The starting design is an antibody Fv, a paired heavy and light variable domain, modelled against a 3D domain-containing protein from Gammaproteobacteria. All structures here, and all effects on binding, are computational predictions rather than measurements.

Target: MALALAVLGTSPAHADSAATWETLEVTATSFTLAEEETKQGNIGLTAFGDQLEPGDKAIAVSRDLIRLGLTHGTKVRVEGLPGTYTVQDKMHRRWRNKIDILFAKRKRALKWGRKNIEIQYLVAGAN

Starting design: VH: QVQLQQSGAELARPGASVKLSCKASGYTFTDFNINWVKQRTGQGLEWIGEIDFLMDEIYYNEKFKGKATLTADKSSSTAYMQLSSLTSEDSAVYFCTRHNVGITKKIEPSWYWGQGTLVTVSA VL: QAVVTQESALTTSPGETVTLTCRSSTGADMTKLDANWVQEKPDHLFTGLIGGTSNRIPGVPARFSGSLIGDKAALTITGAQTEDEAIYFCALDTPSGIVFGGGTKLTVL

A model of the two together, with the target as the first chain:
Amino acid sequence: MALALAVLGTSPAHADSAATWETLEVTATSFTLAEEETKQGNIGLTAFGDQLEPGDKAIAVSRDLIRLGLTHGTKVRVEGLPGTYTVQDKMHRRWRNKIDILFAKRKRALKWGRKNIEIQYLVAGAN
Amino acid sequence: QVQLQQSGAELARPGASVKLSCKASGYTFTDFNINWVKQRTGQGLEWIGEIDFLMDEIYYNEKFKGKATLTADKSSSTAYMQLSSLTSEDSAVYFCTRHNVGITKKIEPSWYWGQGTLVTVSA
Amino acid sequence: QAVVTQESALTTSPGETVTLTCRSSTGADMTKLDANWVQEKPDHLFTGLIGGTSNRIPGVPARFSGSLIGDKAALTITGAQTEDEAIYFCALDTPSGIVFGGGTKLTVL
């Protein structure tokens, strides 16, 4: 009894769609969901419909950065912070060249303050 | 060179309207926002409003809603501000500005000011 | 509406360091805003100095610097010169618009 098992789920490598990291200098501030609790509305619900929780590695971006490719779900490395962040929100309409970083605790956010920093963001392969 | 060339002085009567112009040169007009600022003699500065070309929006200081109307003609790289129902309180120098806070390597900070347009409202 | 407060006048001498400050009356977190500085000299000659709180505009002398000090934005002139005698305006760029301070008249004697 010969069972023909199709080898499914393995595909040729997609070398021509490799993602690359792009570099950008931004102004970076920070926020916590505790600060959001003093505002009216749904705490942690973002403009993209994501529900943020303390400890998430999430950032909000200014609208000009969305046009550069920092769209919802884009992976971001932040100078001075470990790990990889995800774009999950957008900032107020008048802001330019800014990100806002979610921290779990207010003391950590205050220590971060405001910095001009380098970020790297992951862009799908060209062409 | 970036230049904001404003229209000449205006003499108007109470109740009239005036339309000021601000012609931009030396850069791509729609890449940067235009702001309008009022300065009364011996007084500080007041922000009137901003044309945001990226978001295609116009923002006003609440104090100037109904007083000032901001428009632009992209084909001539010219911003306009109309002041309506003029009173003596509208006598001032009015500036257009191009303001950028600059952070990235490719965008440096700048704050270019037009030369100002004197508006005099008298009976 | 927020009020932006600056010193009305300061006096310094050539070679001295002087710091001008800028504060929001609402106690807004200054790390969230952009503080900008512009110099006015006679006949409405406006020159931008600082954008984004700390970014010196190209061509502005290195003696001018912007920073945050506590709950205030600050413009520091390190080694003031006689030509620095002018009125200095702070402008806070907020989500709802730009708010100018009343201006600080700096006298250099």

Numbering runs sequentially along each chain. Residues labelled heavy or light belong to the antibody, and all others to the target.

The antibody sits against a strongly basic surface. Heavy Glu50 and light Asp93 form salt bridges with Arg94, heavy Asp52 with Arg96, heavy Glu57 with Arg93, and light Asp34 with Lys98 and Arg114. Light Lys32 pairs with Asp100. Heavy Leu54 and Met55 rest on the helix bearing Arg63 and Arg67, while CDR-H3 lies against the strand around Val26. Each trial mutates the best design so far, called the template.

Trial 1 combines heavy Glu57Ser with light Gly97Arg and comes out far behind in the prediction. Heavy Glu57, in CDR-H2, pairs with Arg93, and light Gly97, in CDR-L3, grazes Arg94. The variant has no reliable pose, so its contacts are unknown. Removing a negative charge and adding a positive one plausibly works against this arginine-rich loop.

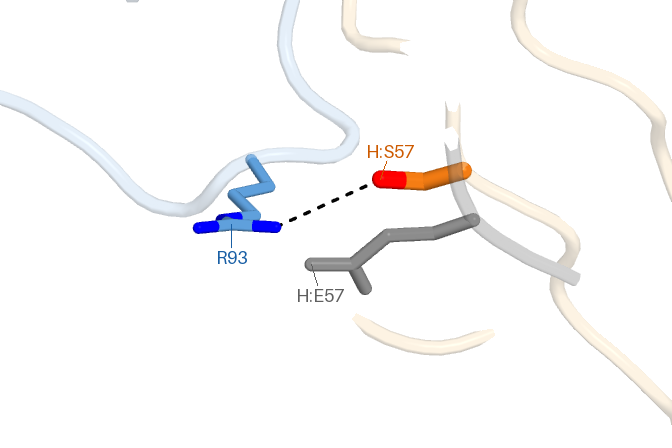
Heavy Glu57Ser beside Arg93, with the old side chain gray, the new one orange and target residues blue. These views use one predicted model apiece and draw its polar contacts as dashes; a bond that most other predictions lack is treated as absent in the text.

Trial 2, light Asp34Leu with light Thr94Arg, gives a much poorer predicted binder. Leucine cannot reproduce the salt bridges from light Asp34, in CDR-L1, to Lys98 and Arg114. Light Thr94 hydrogen-bonds through its backbone to Arg94, so an arginine there could bring like charges together. The model finds no dependable placement, and either mutation may be responsible.

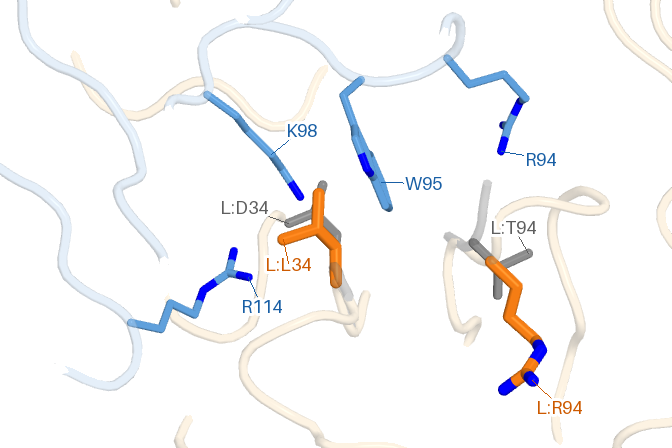
Light Asp34Leu and Thr94Arg, overlaid on the template's pose, with Arg94, Trp95, Lys98 and Arg114.

In trial 3, light Asp34Tyr and light Asn55Lys put the design far behind in the prediction. A bulky neutral ring replaces the carboxylate facing Lys98 and Arg114, and a positive charge enters CDR-L2 where the asparagine only brushes Asn116. The pose is again uncertain, and the lost charge pairing is a likely contributor.

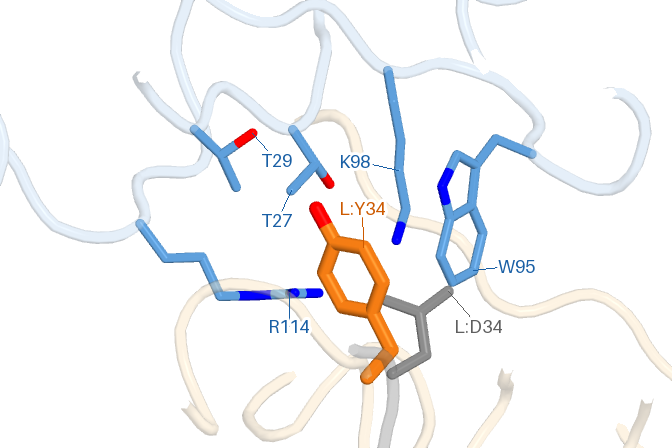
Light Asp34Tyr, overlaid on the template's pose, among Thr27, Thr29, Trp95, Lys98 and Arg114.

Trial 4 pairs heavy Asn100Ser with light Thr31Pro and comes out far ahead in the prediction. Heavy position 100, in CDR-H3, has no lasting target contact before or after. Light Pro31 gives up the threonine's packing on Arg114 but keeps the backbone hydrogen bond, and neighbouring light Lys32 gains a backbone hydrogen bond to Lys98. Proline restricts backbone motion and may hold CDR-L1 in a favorable shape, although the serine could also help indirectly. This variant becomes the template.

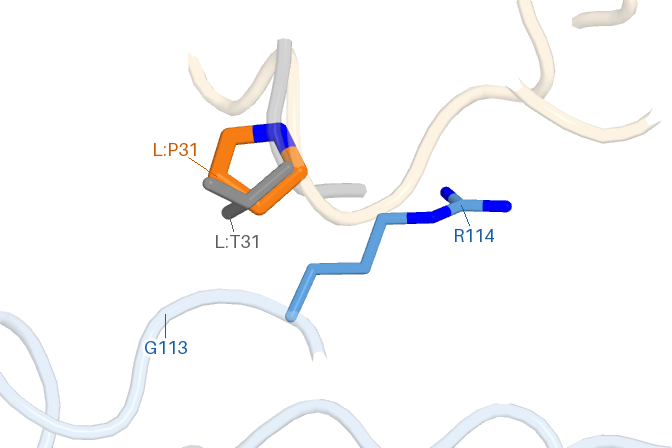
Light Thr31Pro next to Gly113 and Arg114.

Trial 5, heavy Asp52Asn with light Pro95Ala, is a poorer predicted binder. In CDR-H2, the neutral amide makes only glancing contact with Arg96, where the aspartate forms a salt bridge. In CDR-L3, alanine still lies against His92 and Trp95 but lacks the backbone hydrogen bond to His92. Either loss could account for the decline, and the template stays.

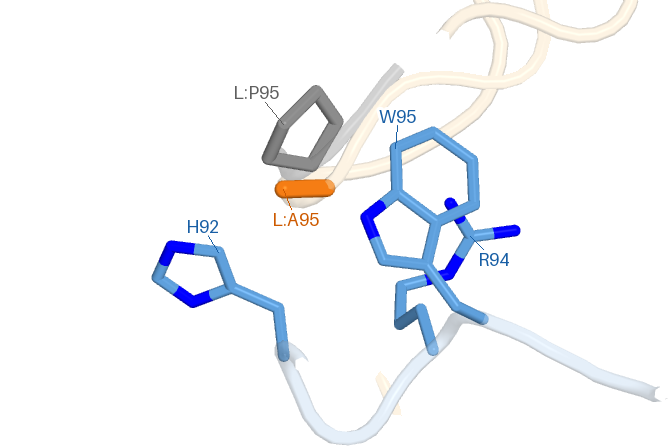
Light Pro95Ala with His92, Arg94 and Trp95.

With heavy Ile103Lys and light Thr53Leu, trial 6 falls far behind in the prediction. Heavy Ile103, in CDR-H3, nestles against Glu25, Val26, Asn97 and Asn116, whereas lysine only skims Glu25 and Asn97. Light Leu53 packs on Arg114 more fully than the threonine does. The likelier cost is therefore the exchange of a well-packed hydrophobic side chain for a flexible, charged one.

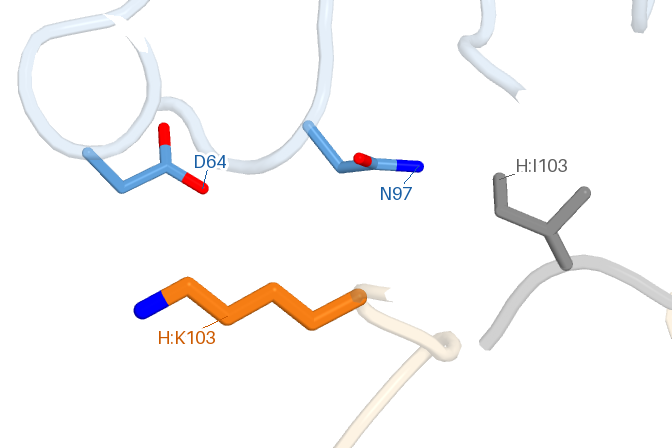
Heavy Ile103Lys near Asp64 and Asn97, with the template overlaid on the variant's pose.

Trial 7 introduces heavy Gly102Ile and light Asn55Arg, yielding a better predicted binder. Light Arg55 trades a hydrogen bond with Asn116 for one with Thr27, while packing on Asn116. Heavy position 102 makes no persistent contact as either residue, but replacing a flexible glycine may reshape CDR-H3. Consistent with this, heavy Lys105 gains a salt bridge to Glu22. Heavy Leu54 also adds packing on Arg63, and heavy Met55 on Arg93. Both mutations enter the template, their separate effects unknown.

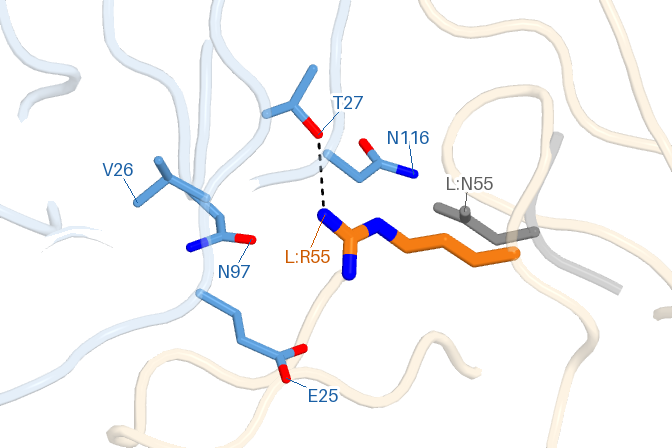
Light Asn55Arg with Glu25, Val26, Thr27, Asn97 and Asn116.

Trial 8, heavy Asp52Met with light Ile98Thr, comes out about level in the prediction. Methionine gives up the Arg96 salt bridge and lies against Arg93 and Arg94, while heavy Leu54 and Tyr59 lose some packing. In CDR-L3, light Thr98 hydrogen-bonds to Arg94, which the isoleucine hardly reaches. Gains and losses may cancel, so the salt bridge appears dispensable in this combination. Neither mutation is kept.

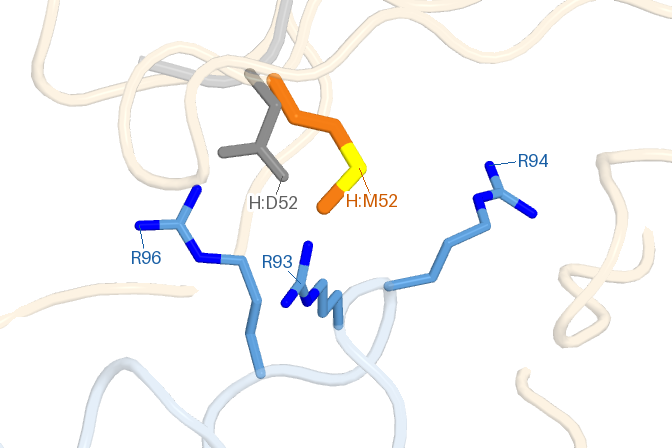
Heavy Asp52Met among Arg93, Arg94 and Arg96.

In trial 9, heavy Ile103Leu and heavy Thr104Ala leave predicted binding essentially unchanged. Heavy Ile103 now rests on Asp64, and leucine extends that contact to Leu65, Leu68 and Asn97. Heavy position 104 is peripheral: threonine brushes Leu24 and Leu68, alanine only Leu24. The wider packing brings no net gain, and the template stands.

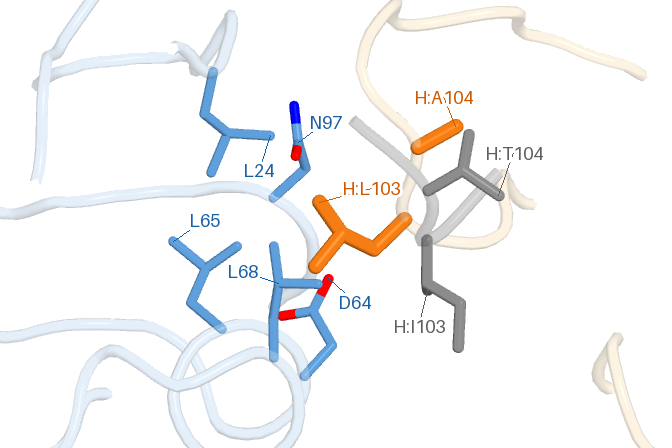
Heavy Ile103Leu and Thr104Ala with Leu24, Asp64, Leu65, Leu68 and Asn97.

Trial 10 tests heavy Leu54Phe with light Lys32Val, and the result is a far poorer predicted binder. In the template, heavy Leu54 fits against Arg63, Asp64, Arg67 and Arg96, where a larger ring may not. Light Lys32 packs on Thr29, hydrogen-bonds to the Ser30 backbone and pairs with Asp100. Valine has neither that reach nor that charge. No trustworthy pose emerges to separate these explanations.

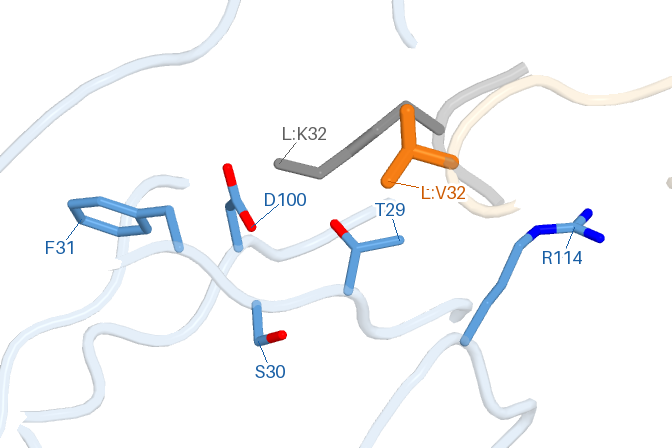
Light Lys32Val with Thr29, Ser30, Phe31, Asp100 and Arg114.

Light Arg55Thr and light Ile98Thr bring trial 11 out ahead in the prediction. Light Thr55 exchanges the hydrogen bond to Thr27 for one to Asn116, and light Thr98 again bonds to Arg94. Heavy Lys105 gains packing on Leu24 and a backbone-to-backbone hydrogen bond with Glu25, and heavy Ile103 reaches Arg67. These gains seem to outweigh losing the light Asp93 salt bridge to Arg94 and heavy Ile107's contact with Asn97. The smaller residue at light position 55 may leave CDR-H3 room to settle. Both threonines join the template.

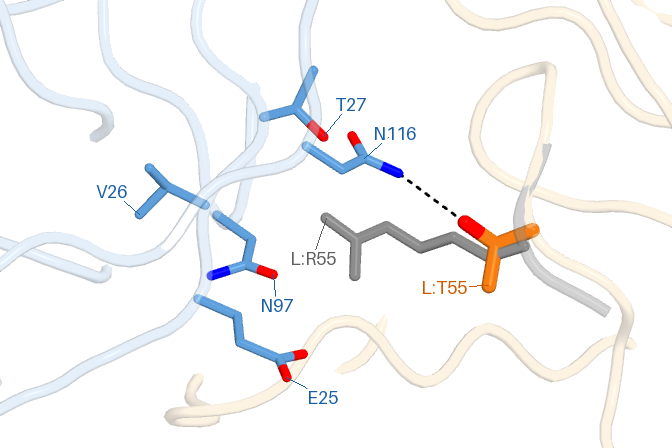
Light Arg55Thr with Glu25, Val26, Thr27, Asn97 and Asn116.

Trial 12, heavy Val101Pro with light Thr94Asn, is about as good a predicted binder as the template. Heavy position 101 loses only a marginal contact with Arg96, and light Leu33 loses its packing on Trp95. Light Asn94 preserves the hydrogen bond to Arg94, presumably because that bond uses the backbone. The mutations are not carried forward.

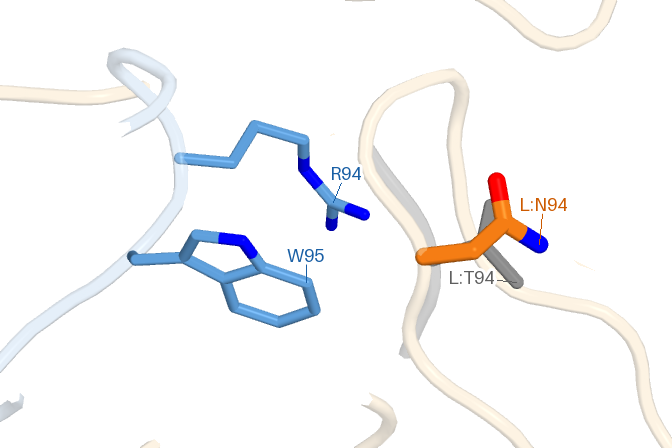
Light Thr94Asn beside Arg94 and Trp95.

Trial 13 joins heavy Ile107Asp to light Asp34Tyr and lands far behind in the prediction. Heavy Ile107 packs on Glu25, Val26 and Asn116 and hydrogen-bonds to Glu25 through its backbone. Aspartate keeps none of this, perhaps because Glu25 repels it. Light Tyr34 lies against Trp95 and Arg114, but the salt bridges to Lys98 and Arg114 are gone. Contacts shift elsewhere, including a new salt bridge from heavy Glu57 to Arg63, without making up the difference.

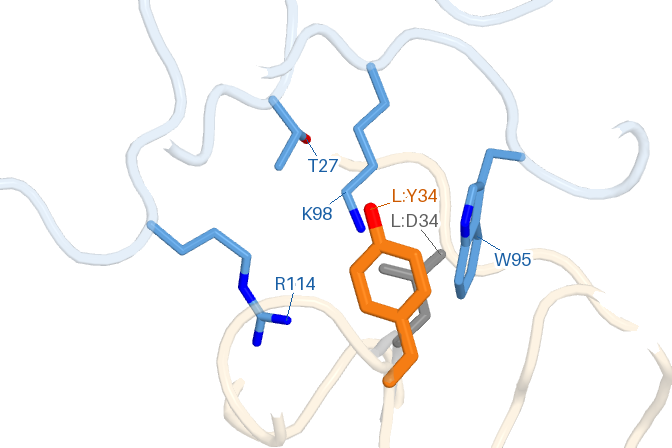
Light Asp34Tyr with Thr27, Trp95, Lys98 and Arg114.

In trial 14, light Lys32Gln and light Gly97Asp produce a much poorer predicted binder. Glutamine can hydrogen-bond but cannot replace the lysine's salt bridge with Asp100. Aspartate might seem suited to Arg94, yet light Gly97 now bonds to that residue through its backbone, and a side chain could disturb the loop. With no reliable pose, both explanations remain tentative.

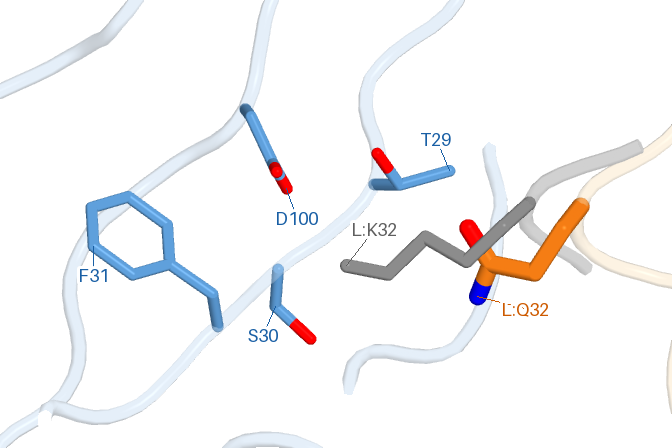
Light Lys32Gln with Thr29, Ser30, Phe31 and Asp100.

Trial 15, light Asp34Asn with light Gly52Leu, comes out far behind in the prediction. Asparagine hydrogen-bonds to Arg114 but forms no salt bridge there or with Lys98. Light Leu52, in CDR-L2, retains the glycine's backbone bond to Arg114. Heavy Met55, Ile103 and Lys105 lose some packing, despite new contacts from heavy Glu57 and Val101. Because asparagine resembles aspartate in shape, the result suggests that charge matters here, though the leucine's bulk may contribute.

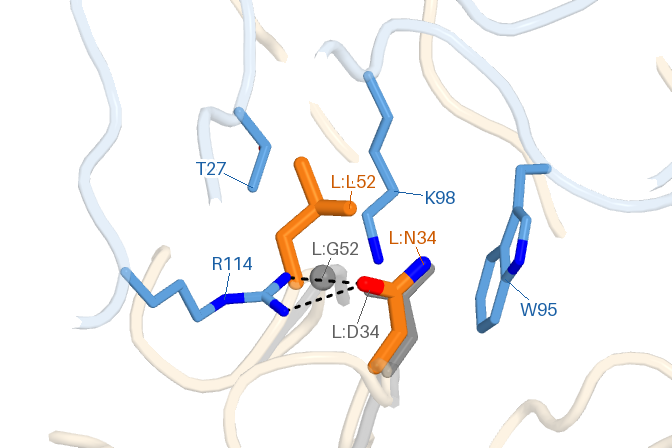
Light Asp34Asn and Gly52Leu with Thr27, Trp95, Lys98 and Arg114.

The best design is the template from trial 11, a far better predicted binder than the start, with a confidently modelled interface. It carries heavy Asn100Ser and Gly102Ile, and light Thr31Pro, Asn55Thr and Ile98Thr.

Final design: VH: QVQLQQSGAELARPGASVKLSCKASGYTFTDFNINWVKQRTGQGLEWIGEIDFLMDEIYYNEKFKGKATLTADKSSSTAYMQLSSLTSEDSAVYFCTRHSVIITKKIEPSWYWGQGTLVTVSA VL: QAVVTQESALTTSPGETVTLTCRSSTGADMPKLDANWVQEKPDHLFTGLIGGTSTRIPGVPARFSGSLIGDKAALTITGAQTEDEAIYFCALDTPSGTVFGGGTKLTVL

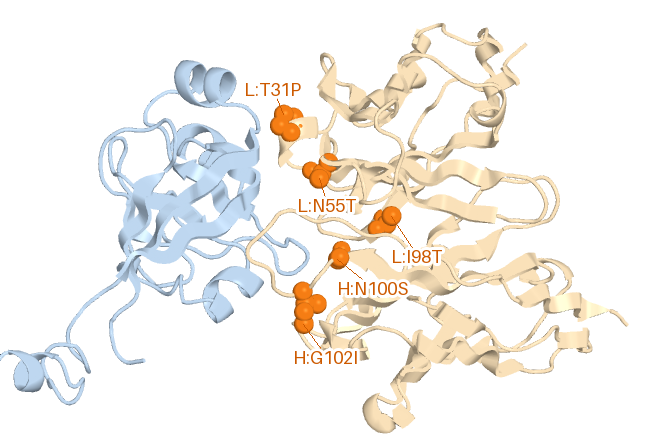
The final complex, with the target pale blue, the binder pale orange and side chains that differ from the start shown as orange spheres.

Because the mutations come in pairs, the lessons for single positions are inferences. The predictions favor matched charges in CDR-L1: light Asp34 against Lys98 and Arg114, and light Lys32 against Asp100. Every variant replacing either falls far behind. Heavy Glu50 and Asp52 supply acids for Arg94 and Arg96, although methionine at heavy position 52 is tolerated alongside light Thr98.

The predictions also favor aliphatic side chains at heavy positions 54 and 103, against the helix, and at heavy position 107, against the Glu25 strand, with heavy Lys105 reaching Glu22. Small hydroxyl-bearing residues at light positions 55 and 98 suit Asn116 and Arg94. Light Pro31 and heavy Ser100 and Ile102 accompany predicted gains, possibly by shaping their loops. The changes to avoid are neutralizing the CDR-L1 charges, putting charge at heavy position 103 or 107, and adding arginine to CDR-L3 opposite Arg94.